# Reading a minibinder's interface with mL45

The target is large ribosomal subunit protein mL45 from Spermatophyta.

Target sequence: MDAINNLNQALFFALLQLKSAYAIAKLRKTGYSKNQFYNEAANMYKEINTLIAKGDKRTLRKAVTENMFSALKNEIKQRETAWSRVYWEMVEPVVKIRTLRARLIGVDRKDLNKTFIQLTLEILAKQKFEAYDSKGSVVAGDKSKEVLVRDIWVFEKSMFHAGATWRLCGRISPKASQLSP

Starting binder: MDLEDFLDDPEFFREVLRQLKRALAKSTNEGNRKVLRAMINFLEGYFYYDDDFDDFDDPDDFDSFLDFIEDIIRDGDFDYDDEFLSVLRLLLRQ

Backbone model:
Amino acid sequence: MDAINNLNQALFFALLQLKSAYAIAKLRKTGYSKNQFYNEAANMYKEINTLIAKGDKRTLRKAVTENMFSALKNEIKQRETAWSRVYWEMVEPVVKIRTLRARLIGVDRKDLNKTFIQLTLEILAKQKFEAYDSKGSVVAGDKSKEVLVRDIWVFEKSMFHAGATWRLCGRISPKASQLSP
Amino acid sequence: MDLEDFLDDPEFFREVLRQLKRALAKSTNEGNRKVLRAMINFLEGYFYYDDDFDDFDDPDDFDSFLDFIEDIIRDGDFDYDDEFLSVLRLLLRQ
Repeated sequence: MDAINNLNQALFFALLQLKSAYAIAKLRKTGYSKNQFYNEAANMYKEINTLIAKGDKRTLRKAVTENMFSALKNEIKQRETAWSRVYWEMVEPVVKIRTLRARLIGVDRKDLNKTFIQLTLEILAKQKFEAYDSKGSVVAGDKSKEVLVRDIWVFEKSMFHAGATWRLCGRISPKASQLSP
Repeated sequence: MDLEDFLDDPEFFREVLRQLKRALAKSTNEGNRKVLRAMINFLEGYFYYDDDFDDFDDPDDFDSFLDFIEDIIRDGDFDYDDEFLSVLRLLLRQ
């Protein structure tokens, strides 16, 4: 047990929590509501997973940032070599959403009003998943089974554009044993 | 812990601020005093929501605050005394 290293880590974790609190406090001044946002995030979670399962890249592009779209496009392309069709369904409502982190991101050092906020959410939802090859044979999953899935998604919104919307900008990698579209 | 629920309790941040000020009043270690003053200044800005006193509007300013604290700790000028540990335990309970 290295008590000093543990205390340093605990202190900096606490300081990062204060940083997140500051970011959310500024977001709340804009009229942000946690309940409205969690409702929207649950809807986006369902919509984005549905679009990935369908391979609907055109619609998906509107819901995510450019970098996130590039990553998802590549994932869909890779999966199409083995999965010709994907069944995905979410049990409503999501089991749990909570905010793990918040960050303010500056985009112009000379204009401090040009900031984005990123919220990192934990989302737990029961899901059904099944994938098929070109012959229609099941090659992954089981659509008769509900599986509790834990995802950590990062949502981003401009704090300086009127009418700005939330977009998925990042994900923390899921467990290797977790199936997803 | 949902970080949003953490923020919905303003009495928690007031208690943290009170304990920081108590620790500063008792502290004779100059490194500890520097860290405590920095944390107090940060929380007073957060607590009052003063637009004219937004020292952390630039995201890089909070990183400078963290670097300041890290430098004091790295230089060995900081001591986890009983007063500071009480504040740290309070901050970590949420």

All structures and binding effects here come from computation rather than measurement.

## The helical face and its flanking loops

The first variant changes binder Asp8 to Asn, Phe56 to Asn, Leu66 to Pro and Phe84 to Glu. The original residues touch target Arg28, Tyr22, Leu15 and Leu11, respectively. These mutations greatly weaken predicted binding compared with the parent, meaning the best design so far. No reliable pose emerges. Proline may disrupt its helix, and glutamate probably suits a greasy surface poorly.

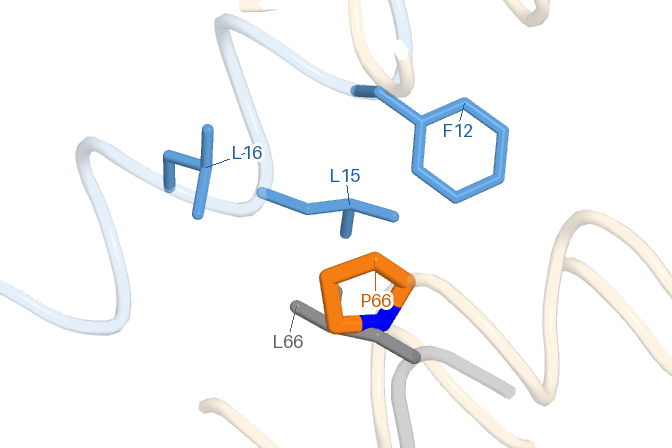
Leu66 to Pro, overlaid on the parent's pose, with the old side chain gray, the new one orange, and target Phe12, Leu15 and Leu16 blue. Throughout, dashed lines are the polar contacts of just the one model drawn; only those that persist from model to model count as bonds in the text.

Next come Glu4 to Met, Leu7 to Arg, Tyr80 to Phe and Leu92 to Thr. Binder Glu4 and Leu7 meet target Arg28, Tyr80 hydrogen-bonds to target Asn8, and Leu92 rests against target Phe13. As a result of these mutations, predicted affinity decreases. The pose is uncertain, but removing an acid and adding a positive charge near an arginine is plausibly costly.

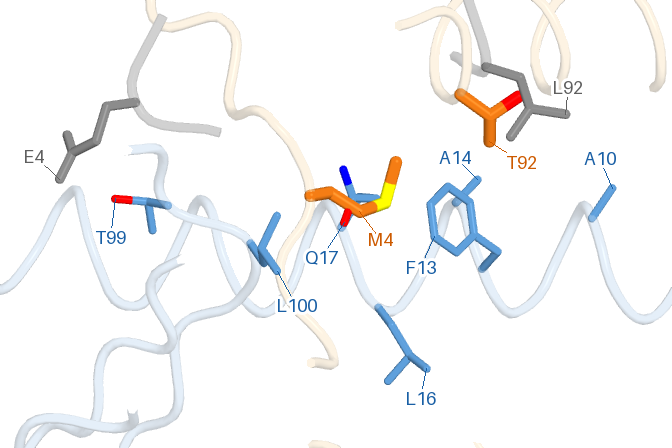
Glu4 to Met and Leu92 to Thr, overlaid on the parent's pose, with target Ala10, Phe13 and Thr99.

Met1 to Glu and Leu3 to His alter the binder's tip. Met1 grazes target Arg98, while Leu3 lies along target strand residues Thr99 to Arg101, sharing a backbone hydrogen bond with Thr99. The modelled association is weaker than the parent's. Neither new residue holds a contact and binder Asp2 loses hydrogen bonds, suggesting that a more polar tip peels away.

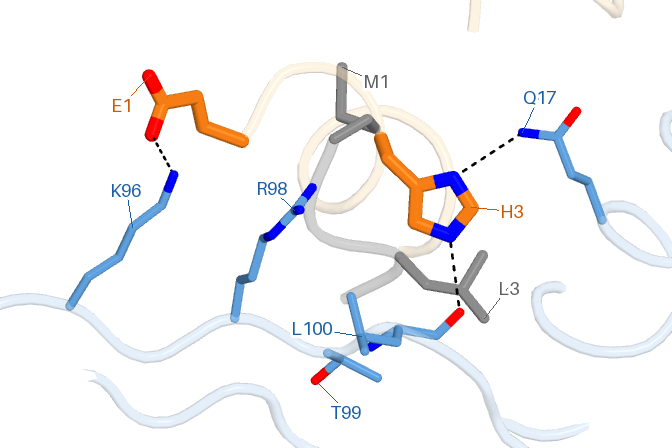
Leu3 to His and Met1 to Glu near target Arg98 and Thr99, with the parent overlaid on the new pose.

Another variant combines Asp5 to Glu, Leu85 to Ala, Leu91 to Met and Leu92 to Phe. Asp5 pairs with target Lys34, and the leucines cover target Leu7, Ala10, Phe13 and Ala14. In the prediction it looks neither better nor worse, so the parent stays. The salt bridge disappears while Met91 also reaches target Leu18, so gains may offset losses.

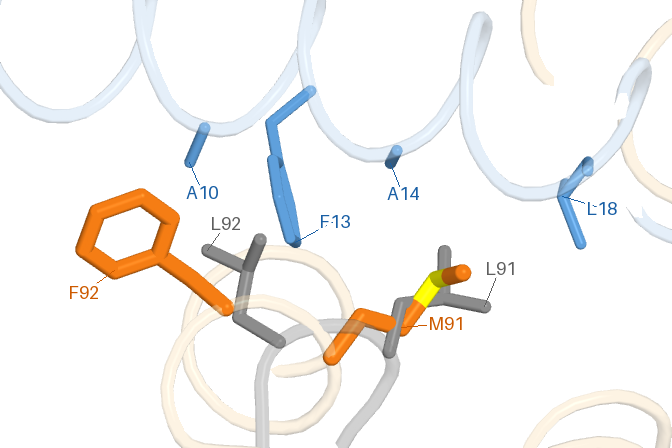
Leu92 to Phe and Leu91 to Met beside target Ala10, Phe13, Ala14 and Leu18.

Leu3 to Val and Phe6 to Ile change the leucine on the target strand and a phenylalanine with no lasting contact. The predicted grip tightens greatly, and this variant becomes the parent. Val3 keeps the backbone bond to target Thr99 and adds target Ser20, Ala21 and Ile24, while Ile6 meets target Gln17 and Ala21. These compact, branched side chains seem to let the binder hold strand and helix together.

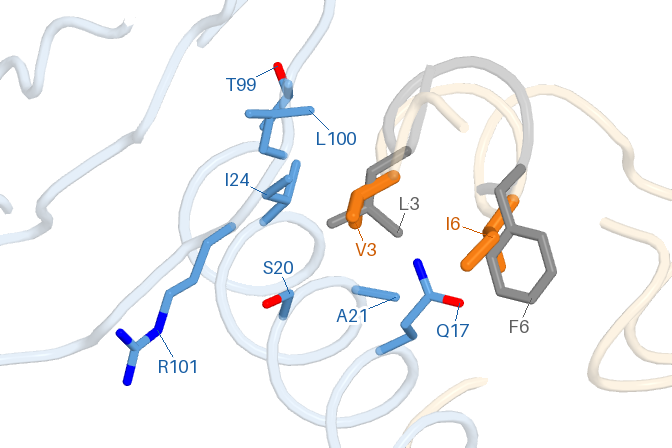
Leu3 to Val and Phe6 to Ile with target Gln17, Ser20, Ala21, Ile24 and Thr99.

## Along the target's long helix

Phe13 to Tyr and Phe65 to Arg replace binder rings that lie on target Leu18 and Leu15, respectively. Following these mutations, the target is expected to be bound less well. Tyr13 only brushes the target and Arg65 finds no stable partner, probably because these leucines prefer nonpolar neighbors.

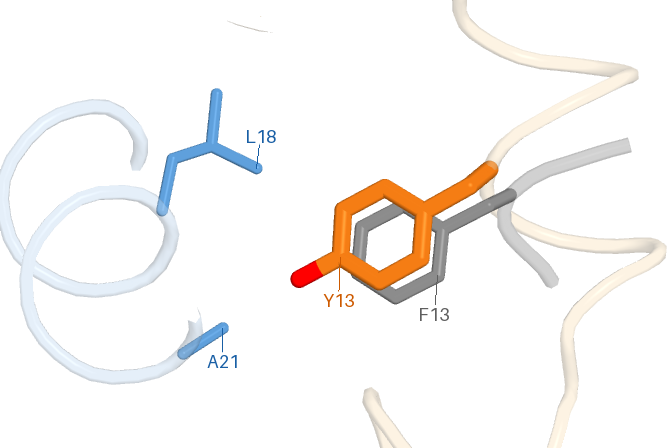
Binder Phe13 to Tyr beside target Leu18 and Ala21.

The next binder carries Leu7 to Ile, Phe62 to Glu, Leu66 to Ile and Phe84 to Leu. Its Leu7 originally spans target Ala21 to Arg28, Phe62 and Leu66 share target Leu15, and Phe84 covers target Leu11. The mutations weaken predicted binding. The binder shifts, Ile7 reaches less of the helix, and Glu62 and Leu84 disengage. Lost aromatic packing may outweigh Ile66's wider reach.

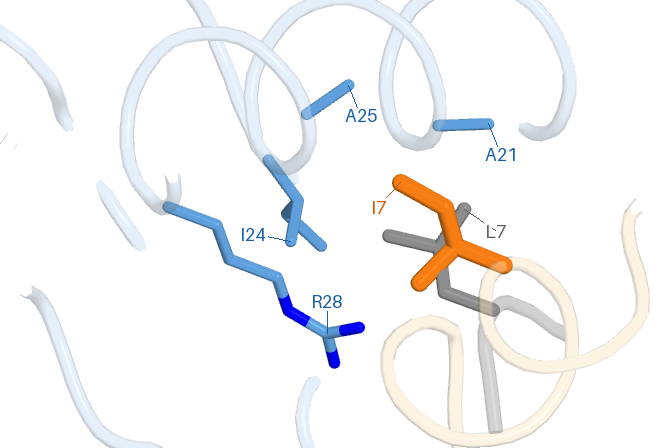
Binder Leu7 to Ile with target Ala21, Ile24, Ala25 and Arg28.

Leu20 to Phe and Asp81 to Ala change binder residues that have no persistent target contact. Computed affinity falls sharply. Phe20 finds target Leu11, but the binder moves and Val3 leaves target Ala21 and Ile24. The contacts do not reveal which mutation is responsible.

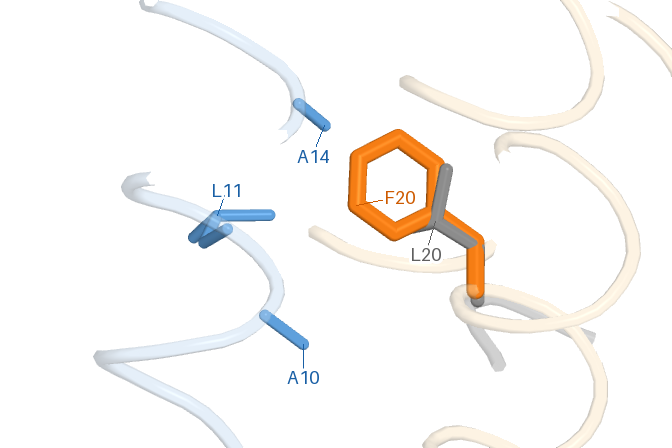
Leu20 to Phe near target Ala10, Leu11 and Ala14, with the parent overlaid on the new pose.

## The basic patches and the strand

Glu4 to Lys and Asp57 to His remove two binder acids. Glu4 forms a salt bridge with target Arg28 and touches target Lys34, whereas Asp57 skims target Tyr22 and Lys26. The modelled association is far weaker than the parent's. His57 makes little contact, and Lys4 sits close to target Lys34, making charge repulsion a likely contributor.

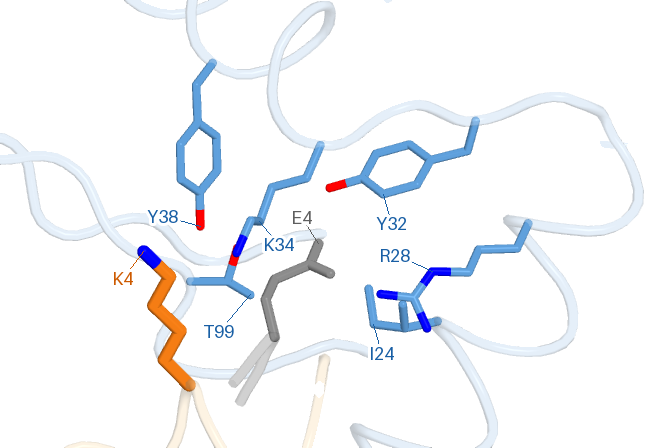
Glu4 to Lys among target Arg28, Tyr32 and Lys34.

Phe13 to Trp, Asp55 to Leu, Asp63 to Tyr and Ile69 to Val come together in the binder. The aspartates pair with target Arg109 and Lys19, and the other two touch target Leu18 and Phe12. In the model, this looks like a much worse binder. The pose shifts and both salt bridges vanish, a loss that Tyr63's packing against those basic residues may not repay.

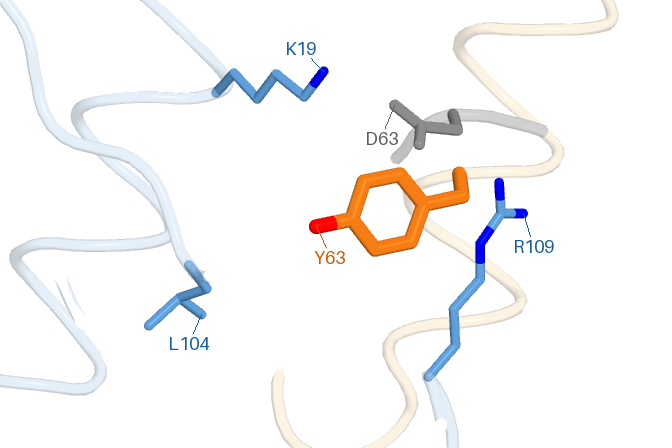
Asp63 to Tyr with target Lys19, Leu104 and Arg109.

The following variant has Val3 to Lys, Phe13 to Ile, Ile73 to Leu and Gln94 to His. Val3 bridges the target's helix and strand, binder Phe13 and Ile73 touch target Leu18 and Phe12, and Gln94 grazes target Gln17. The predicted grip loosens greatly. Leu73 broadens its contacts, but Ile13 disengages, and Lys3 trades valine's helix packing for contact with target Gln17. Its new hydrogen bond there is probably poor compensation.

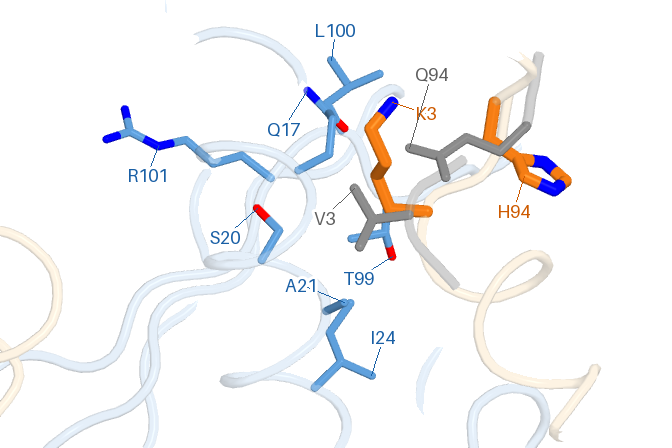
Val3 to Lys and Gln94 to His with target Gln17, Ile24 and Thr99.

Val3 to Leu restores the starting residue at that bridging position, and Asp63 to Glu lengthens the acid paired with target Lys19. Following these mutations, the target is expected to be bound far less well. Glu63 keeps the salt bridge, whereas Leu3 touches only the strand. This points to valine's shape mattering, although neither mutation is tested alone.

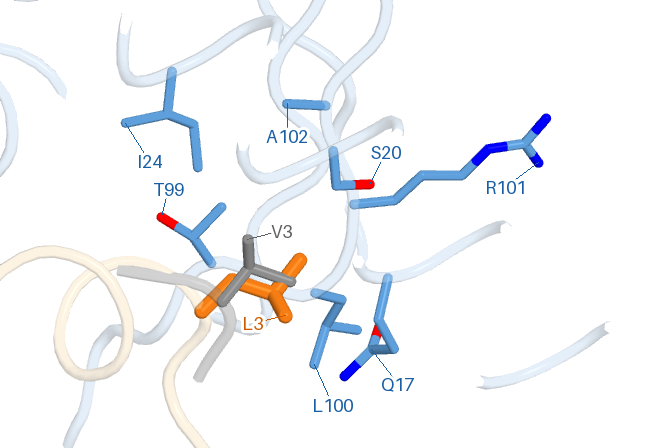
Val3 to Leu with target Ser20, Ile24, Thr99 and Arg101.

Val3 to Asp and Glu4 to Asp put a charge at the bridging position and shorten the partner of target Arg28. They greatly weaken predicted binding. In a shifted pose, Asp3 holds nothing steadily and Asp4 pairs with target Lys96 instead. A carboxylate is presumably costly to bury where valine sits.

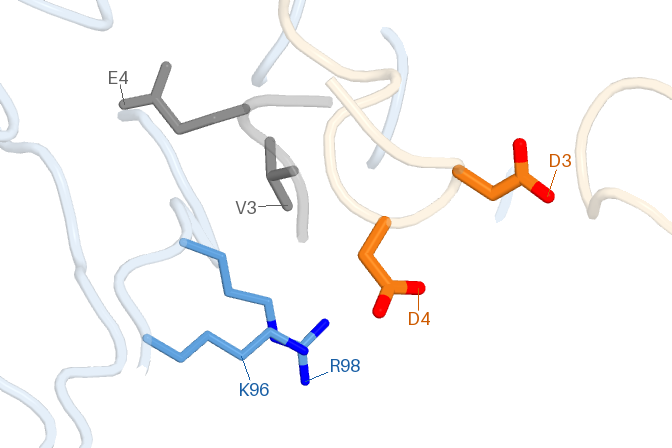
Val3 to Asp and Glu4 to Asp near target Lys96 and Arg98, with the parent overlaid on the new pose.

## The acidic loop and the helix contacts

Phe56 to Tyr and Asp57 to Glu alter the binder's acidic loop. Phe56 lies against target Lys26, Leu104 and Val107, while Asp57 hardly reaches the target. Predicted affinity roughly holds, and the parent stays. Tyr56 retains only target Val107 and Glu57 remains peripheral, suggesting some tolerance for similar side chains here.

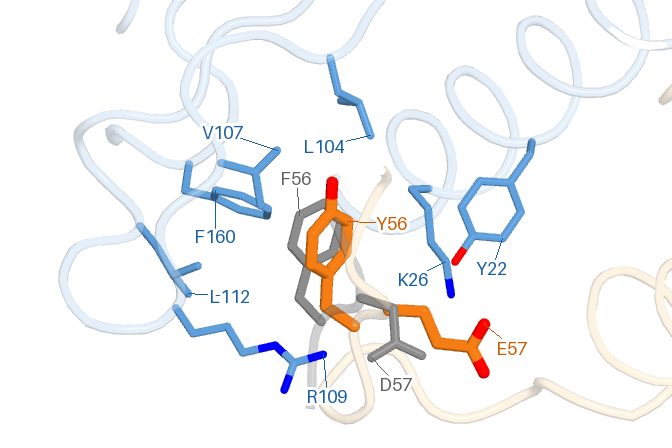
Phe56 to Tyr and Asp57 to Glu with target Tyr22, Lys26, Val107 and Arg109.

Next are Glu4 to Thr, Leu20 to Phe, Met39 to Ser and Ile73 to Val. Glu4 pairs with target Arg28, Leu20 lacks a steady contact, Met39 brushes target Leu15, and Ile73 touches target Phe12. The modelled association is stronger, and this variant becomes the parent. As the binder resettles, Thr4 hydrogen-bonds to target Lys34, Val73 adds target Asn8 and Leu11, and Phe20 meets target Leu18.

Phe20 also appears in the much poorer variant with Ala81, so its value may depend on its companions, perhaps on room left by Ser39. In both variants Val3 leaves target Ala21 and Ile24, so those contacts alone cannot decide the outcome.

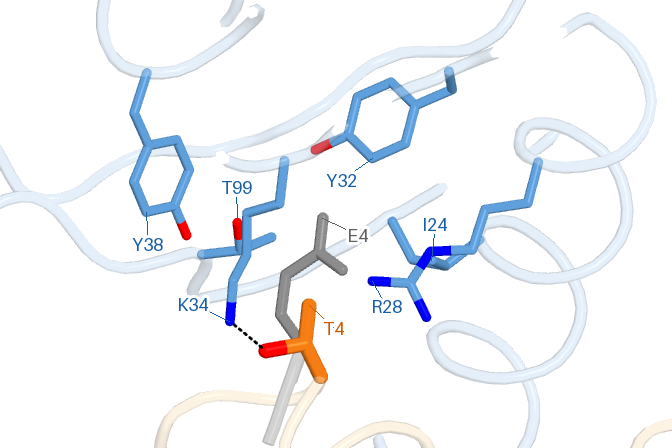
Glu4 to Thr with target Ile24, Arg28 and Lys34.

On this parent come Asp54 to Glu, Glu70 to Phe, Leu85 to Tyr and Leu88 to Ile. The acids pair with target Lys29 and Lys19, and the leucines meet target Leu7 and Leu11. The prediction makes this look like a much worse binder. With no dependable pose, a lost salt bridge at position 70 and crowding by Tyr85 are only possible explanations.

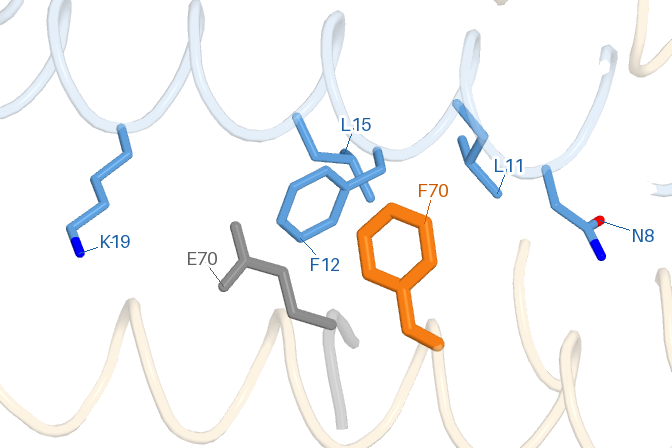
Glu70 to Phe with target Phe12, Leu15 and Lys19.

## What this target wants

The best design carries Leu3 to Val, Glu4 to Thr, Phe6 to Ile, Leu20 to Phe, Met39 to Ser and Ile73 to Val. Its interface is confidently modelled, and it is predicted to bind far better than the start.

Final binder: MDVTDILDDPEFFREVLRQFKRALAKSTNEGNRKVLRASINFLEGYFYYDDDFDDFDDPDDFDSFLDFIEDIVRDGDFDYDDEFLSVLRLLLRQ

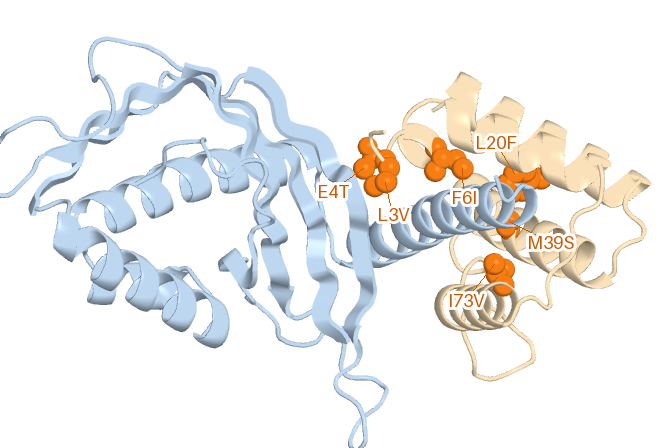
The final complex, with the target pale blue, the binder pale orange and side chains that differ from the start as orange spheres.

The predictions favor a compact nonpolar residue at binder position 3, with valine the best of those tried and its backbone bonded to target Thr99. They also favor hydrophobic cover along the target helix: binder Leu7 and Phe42 near target Ala21, Phe20, Phe62 and Leu66 on target Leu18, and Val73, Tyr80, Phe84 and Leu88 around target Leu11.

At the edges, they favor polar partners for positive charges: binder Thr4 by target Lys34, Asp8 by target Arg28, Asp54 by target Lys29 and Glu70 by target Lys19. They disfavor charge at binder positions 3, 62, 65 and 84, positive residues at 4 and 7, and proline within a contacting helix. Because every variant combines mutations, each of these preferences remains an inference.